Charged, polar and greasy side chains lie close together at this site on a DUF3846 domain-containing protein. A binder must push water off that mixed surface and offer enough in return. The candidate here is a 78-residue minibinder.

Target sequence: MKAIRKLIRADGAETELHGPHALQDVRQMIGADALDTVSLADRVHVMLVDDEGILKNLPVNPAATRLYQDARGVPHQIRGDVVIVPDSDYAREA

Starting binder: MSEAARREERRIAEYLSRLEKHIAEKPEELNEVLVENLMRRLEEFLRVAEDREIRRRILVLLAILEAIREEIRRRAAQ

In silico complex, binder last:
């Protein structure tokens, strides 16, 4: 099982992340006040996005948009920087 | 009043202001997925908001988004 943790900026730059990060740290990385979670098509990873990206008129993130369309099959654009992590980082027993 | 409750109320008010501005300035960028997500968020806010003005703004926005959703669905059915 390949665990991927990375930041994908809207301009296309990617930064590898090491270790699990708290959601507060992810919010700071992408400048989000609230995050939305998108389960990716591989069923192993989630993409954390700025829940208000469209309302803030952030730039379109082409790589994130492609990942979203692959996972959901709908023509919806993802805006802003995003973070990809294994869903196990936040899948905790309640 | 807790800090968490105060922050949430401020977040809701900012969210509503951004949504109102987007509807006024860029209504053509609304699609069915976005509208459904916005309505879901507004319904969540309505369950926790106690301020009358905030609640009124949410109800107005829900009515507007419902009308927009119906128009989008109508065009998609053609």
């Amino acid at each position: 099982m390949k665990a991927i943790r990375k930041l994908i900026r809207a301009d296309g730059a990617e930064t590898e992340l090491h270790g699990p990060h708290a959601l507060q740290d992810v919010r700071q990385m992408i400048g989000a006040d609230a995050l939305d979670t998108v389960s990716l098509a591989d069923r192993v990873h989630v993409m954390l996005v700025d829940d208000e990206g469209i309302l803030k008129n952030l730039p379109v993130n082409p790589a994130a948009t492609r990942l979203y369309q692959d996972a959901r099959g709908v023509p919806h654009q993802i805006r802003g920087d995003v973070v990809i992590v294994p869903d196990s980082d936040y899948a905790r027993e309640a | 009043m807790s800090e968490a409750a105060r922050r949430e109320e401020r977040r809701i008010a900012e969210y509503l202001s951004r949504l109102e501005k987007h509807i006024a300035e860029k209504p053509e960028e609304l699609n069915e997925v976005l509208v459904e997500n916005l309505m879901r968020r507004l319904e969540e806010f309505l369950r926790v908001a106690e301020d009358r003005e905030i609640r009124r703004r949410i109800l107005v926005l829900l009515a507007i988004l419902e009308a927009i959703r119906e128009e989008i669905r109508r065009r998609a059915a053609q």

The structures and all effects on binding are a model's presumably reasonable guesses, computed rather than measured. Each trial mutates the baseline, the best binder so far, and only an improvement replaces it.

## Trial 1: E29A and R41L

The starting binder has no reliable placement on the target, so its Glu29 and Arg41 have no known partners. Do E29A and R41L reduce predicted affinity?

Yes, they reduce it. Placement stays uncertain, and the two effects cannot be separated.

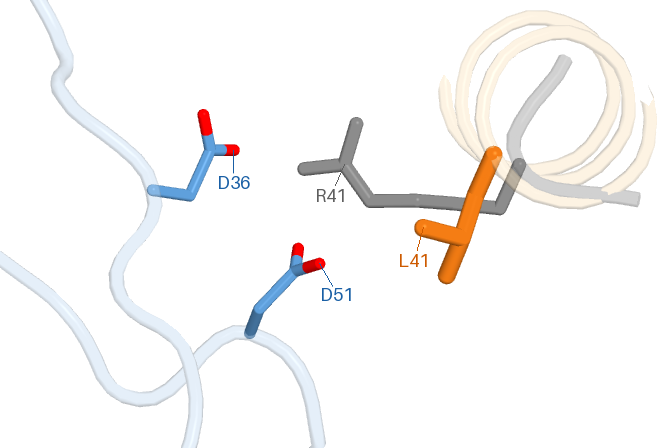
R41L near target Asp36 and Asp51, with the old side chain gray, the new one orange and target residues blue. These views use one predicted model apiece and draw its polar contacts as dashes; the description keeps to bonds found in a majority of the models.

## Trial 2: V33A

How does predicted affinity change when V33A trims a second-helix valine whose contacts are unknown?

It falls. The binder is still unplaced, leaving no contacts to explain why.

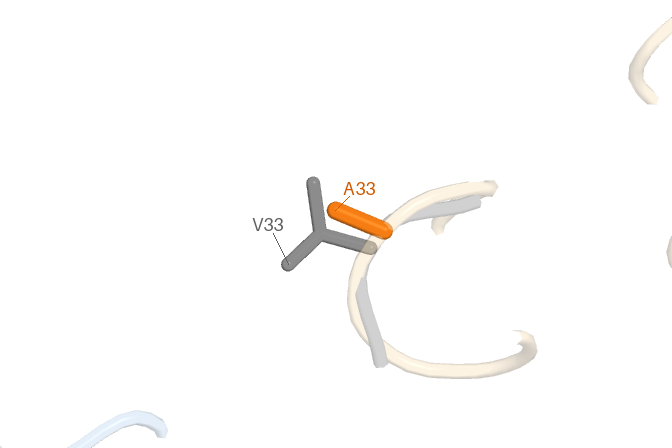
V33A, with the old binder overlaid on the new pose and no target residue nearby.

## Trial 3: A13E

What does A13E, adding an acid to the first helix, do to the modelled strength of the complex?

Nothing notable. No definite interface emerges, and the binder keeps Ala13.

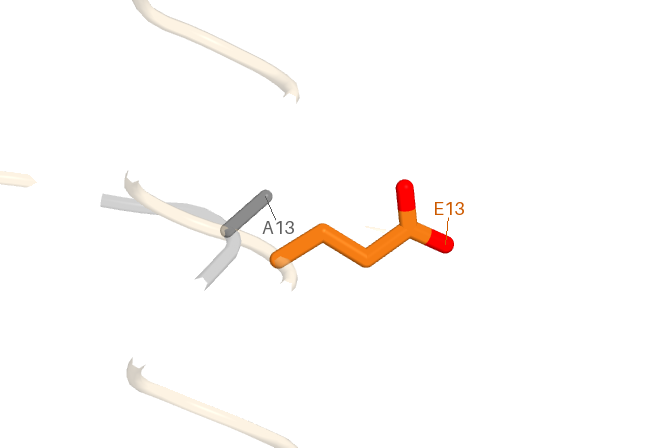
A13E, with no target residue close enough to draw.

## Trial 4: R18V

Does R18V, replacing a first-helix arginine with a small hydrophobic residue, reduce predicted affinity?

Yes, it does. Neither version docks convincingly, so the cause is unclear.

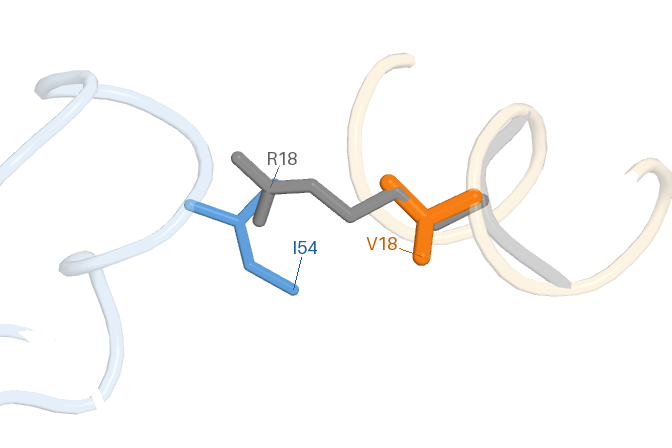
R18V near target Ile54, with the old binder overlaid on the new pose.

## Trial 5: L34G

What happens to predicted affinity when L34G strips a side chain from the second helix?

It falls. Glycine may loosen the helix, though there is no dependable interface to inspect.

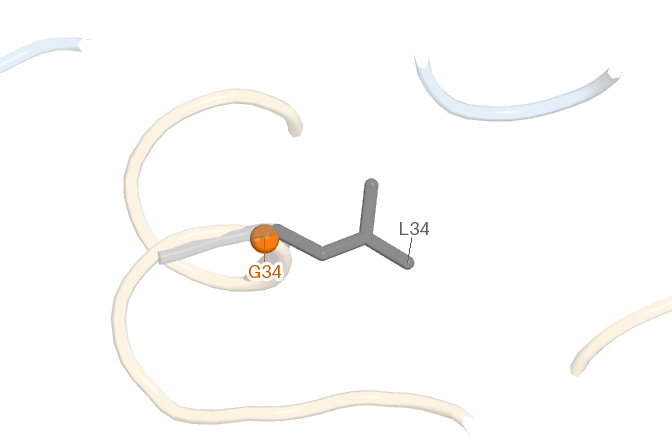
L34G, with the old binder overlaid on the new pose and no target residue nearby.

## Trial 6: E29L

What does E29L, making an acidic loop position greasy, do to the modelled complex?

It weakens it. Docking remains unresolved and offers no explanation, and the starting design is still the baseline.

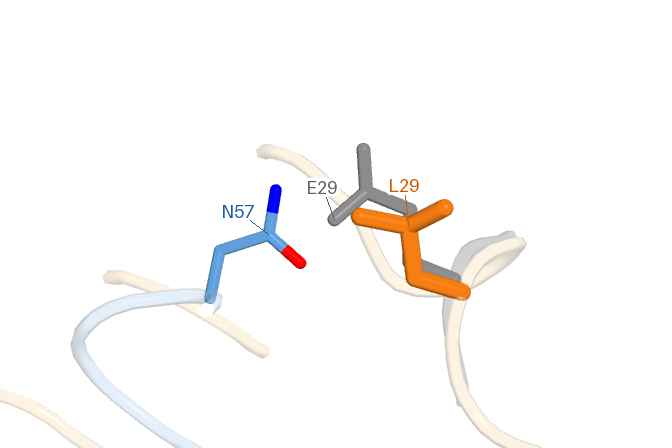
E29L near target Asn57, with the old binder overlaid on the new pose.

## Trial 7: N31D

The binder's Asn31 lies in the loop, with no established partner. Does N31D reduce predicted affinity?

No, it raises it greatly. The binder now settles into a definite position, with its Asp31 resting against target His76 and hydrogen-bonding to it. A carboxylate is a stronger acceptor than an amide and may anchor the loop. N31D joins the baseline.

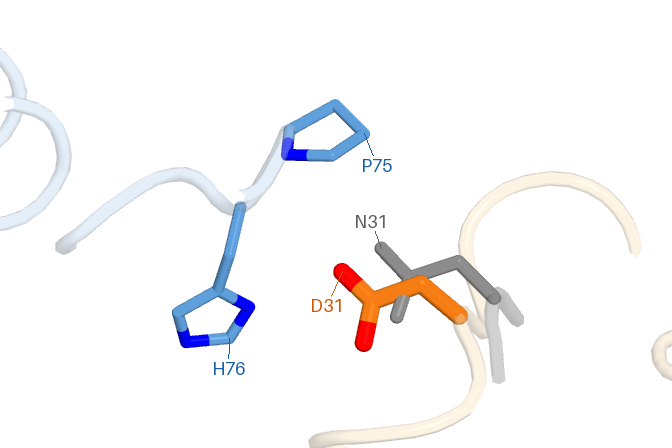
N31D beside target Pro75 and His76.

## Trial 8: R11Y and L19E

In the binder's first helix, Arg11 grazes target Asp33 and Leu19 lies against target Leu55. How does predicted affinity respond to R11Y and L19E?

It falls sharply, and the placement becomes uncertain again. Putting a charge against leucine is a plausible cause, but either mutation could contribute.

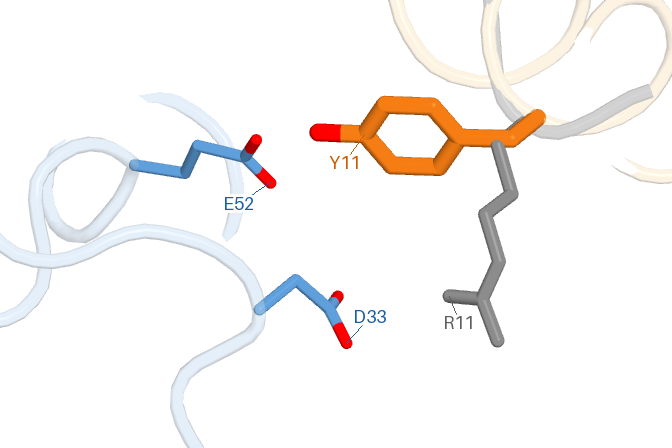
R11Y near target Asp33 and Glu52, with the variant overlaid on the earlier pose.

## Trial 9: N37K

The binder's Asn37, in the second helix, only brushes target Asp36. What does N37K do to the modelled complex?

It strengthens it. The lysine forms salt bridges with target Asp36 and Asp51, also pressing against the latter and hydrogen-bonding to its backbone. Its reach and charge apparently outweigh the packing lost between binder Leu34 and target His76, and between binder Leu38 and target Leu55. N37K is kept.

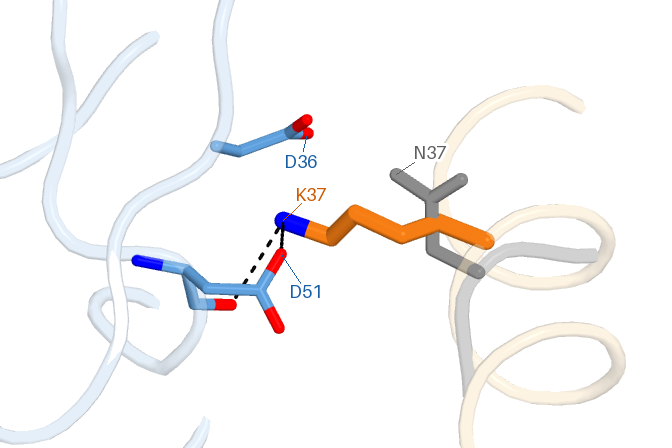
N37K beside target Asp36 and Asp51.

## Trial 10: L19P

The binder's Leu19 still nestles against target Leu55. Does L19P reduce predicted affinity?

Yes, severely, and the binder no longer docks reliably. Proline probably both disrupts the first helix and sacrifices a hydrophobic contact.

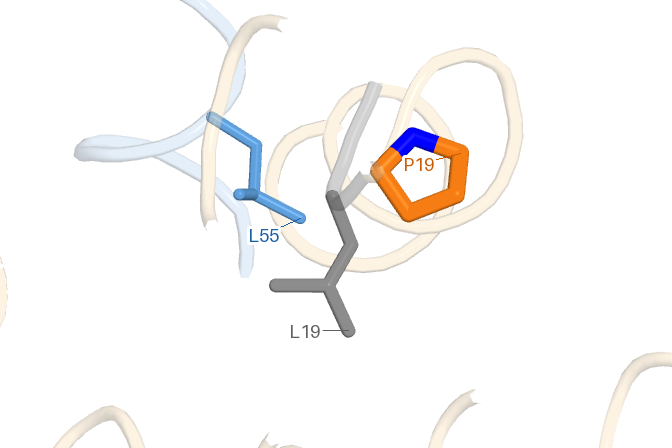
L19P near target Leu55, with the variant overlaid on the earlier pose.

## Trial 11: E29D

Glu29 in the binder's loop forms a salt bridge with target Arg79. How does E29D change predicted affinity?

It falls. Aspartate keeps the bridge, so the contacts do not explain the loss, though the shorter side chain may pair less comfortably.

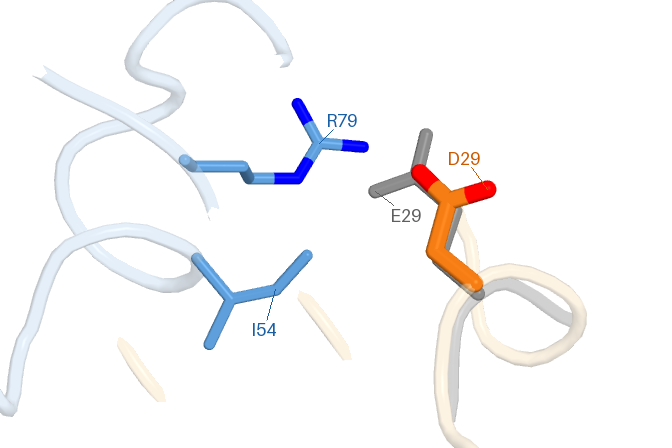
E29D near target Ile54 and Arg79.

## Trial 12: R11K

The binder's Arg11 now makes a salt bridge with target Glu52. What does R11K do to the modelled strength of the complex?

It weakens it. Lysine finds no lasting partner despite carrying the same charge, suggesting that arginine's reach and broad tip matter here.

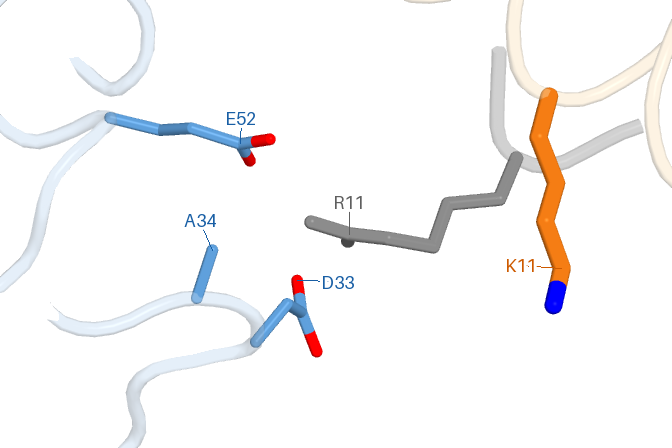
R11K near target Asp33, Ala34 and Glu52.

## Trial 13: R11Y and K37E

Binder Arg11 pairs with target Glu52, and binder Lys37 with target Asp36 and Asp51. Do R11Y and K37E reduce predicted affinity?

Yes, by a lot. Tyrosine offers target Glu52 a hydrogen bond in place of the salt bridge, while the new glutamate faces both aspartates. Repulsion is a likely contributor, although neither mutation is tested alone.

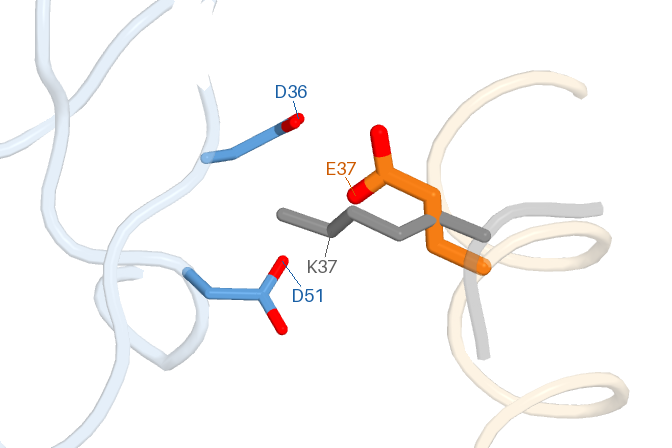
K37E beside target Asp36 and Asp51.

## Trial 14: E14R

Glu14, in the binder's first helix, has no consistent contact with the target. What change in predicted affinity follows E14R?

It rises. The new arginine only skims target Asp33, but binder Arg18 gains a salt bridge to that acid and leans on target Lys56. Binder Leu38 regains target Leu55, while binder His22 leaves target Ile54. Reversing the charge may help the helix settle beside the acids. E14R is carried forward.

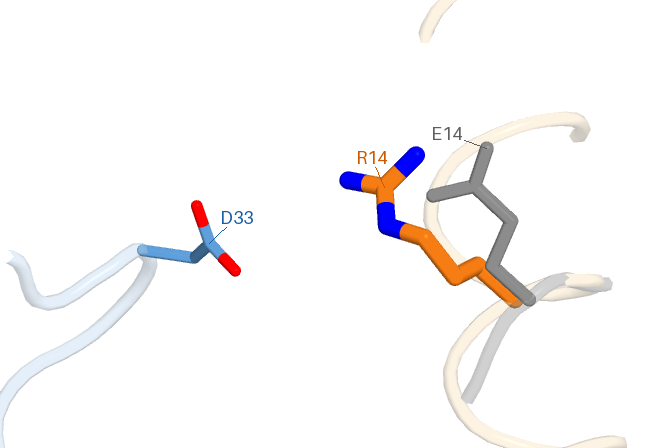
E14R near target Asp33.

## Trial 15: D31A and V33A

Binder Asp31 and Val33 both rest on target His76, with the aspartate also hydrogen-bonded to it. What do D31A and V33A do to the modelled complex?

They weaken it greatly. Binder Ala31 has no stable contact, and Ala33 hardly reaches the histidine. Losing this grip probably explains the drop, with each mutation's share unknown.

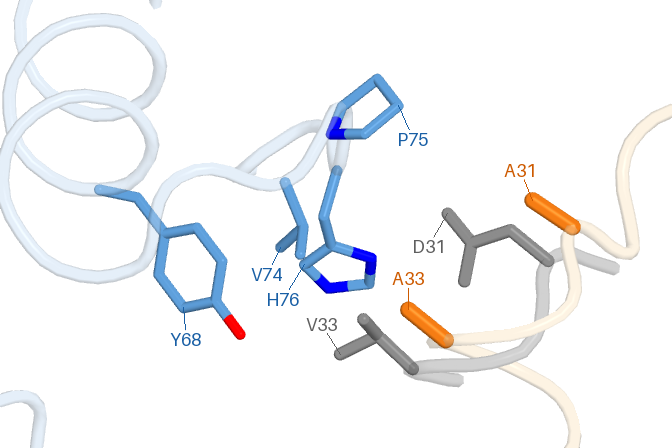
D31A and V33A near target Tyr68, Val74, Pro75 and His76.

## Trial 16: K26R and L30F

In the binder's loop, Lys26 hydrogen-bonds to target Asn57, while Leu30 has no regular partner. Do K26R and L30F reduce predicted affinity?

No, they raise it. Arginine trades the hydrogen bond for packing against target Asn57, and phenylalanine makes no sustained target contact. These contacts leave the gain unexplained. Both mutations enter the baseline.

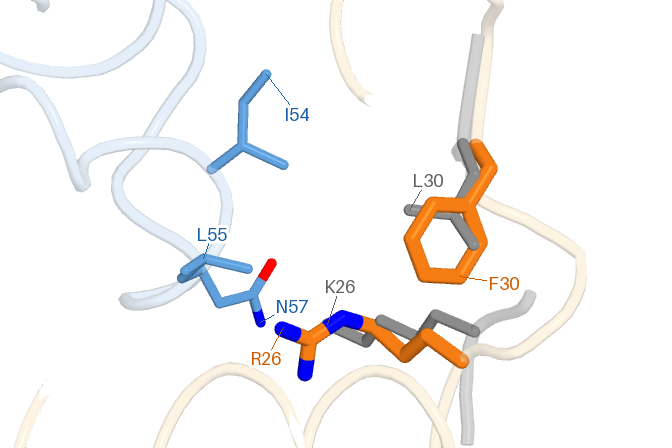
K26R and L30F near target Ile54, Leu55 and Asn57.

## Trial 17: Y15L and L34Y

Binder Tyr15 lies across target Glu52 and Leu55, and binder Leu34 meets target Ile54. How does predicted affinity change with Y15L and L34Y?

It falls steeply. The new tyrosine touches target Ile54, His76 and Arg79 and hydrogen-bonds to the backbone of target Gln77, and binder Arg11, His22 and Arg26 also gain contacts. However, binder Leu15 scarcely reaches its predecessor's partners, and binder Arg14 and Arg18 lose their salt bridges. The first-helix losses may outweigh the gains, though neither mutation can be singled out.

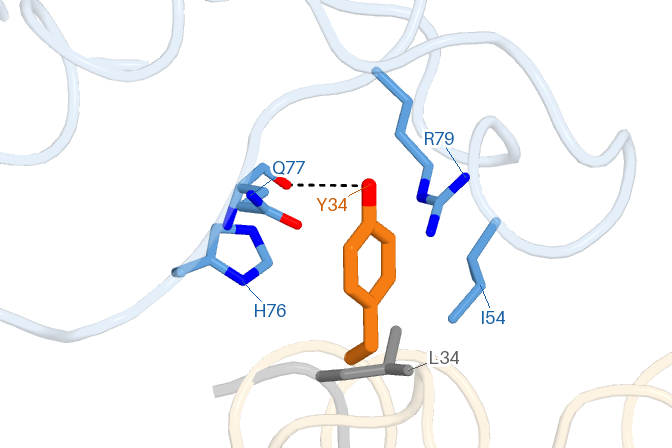
L34Y among target Ile54, His76, Gln77 and Arg79.

## Trial 18: V33L and L34D

Binder Val33 sits against target His76, and binder Leu34 against target Ile54. What do V33L and L34D do to the modelled complex?

They weaken it. Both contacts persist, and binder His22 and Phe30 also engage target Ile54. Aspartate may pay for shedding water beside that greasy residue, or the larger leucine may fit less well.

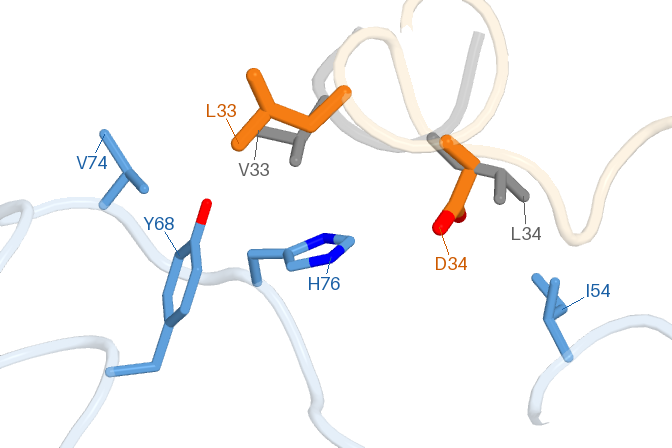
V33L and L34D near target Ile54, Tyr68, Val74 and His76.

## The resulting binder

The best design comes from trial 16 and carries E14R, K26R, L30F, N31D and N37K. It is predicted to bind far better than the start, with a confidently modelled interface.

Final sequence: MSEAARREERRIARYLSRLEKHIAERPEEFDEVLVEKLMRRLEEFLRVAEDREIRRRILVLLAILEAIREEIRRRAAQ

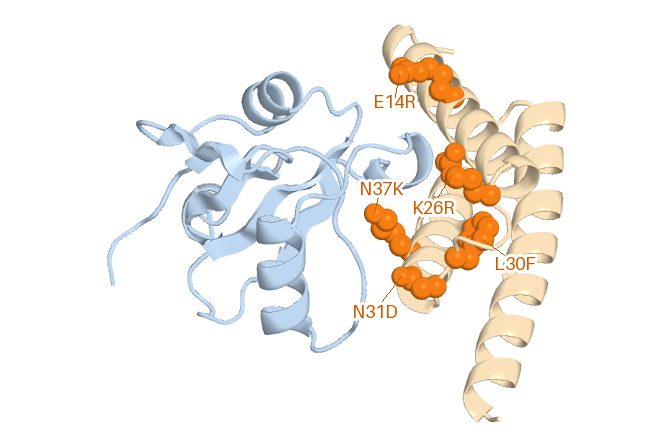
The final complex, with the target pale blue, the binder pale orange and side chains that differ from the start as orange spheres.

## What does this target want from a binder?

The predictions favor long, positive side chains facing the target's acids. Binder Lys37 and Arg41 pair with target Asp36 and Asp51. Binder Arg14 and Arg18 pair with target Asp33, and the latter arginine also reaches target Glu52, despite the like charge of target Lys56 nearby.

They also favor bulky or hydrophobic cover for the greasy patch: binder Tyr15, Leu19, His22 and Leu38 around target Leu55, and binder Leu34 on target Ile54. Target His76 is best served by an aspartate at binder position 31, with valine at 33 alongside. In the binder's loop, glutamate is preferred at 29, and Arg26 with Phe30 is supported only as a pair.

The predictions argue against proline at binder position 19, lysine for arginine at 11, and trimming the side chains around target His76. Acids at binder positions 19, 34 and 37 also look unfavorable, though each appears only alongside another mutation. New contacts seem a poor bargain when they cost the first helix its packing and salt bridges.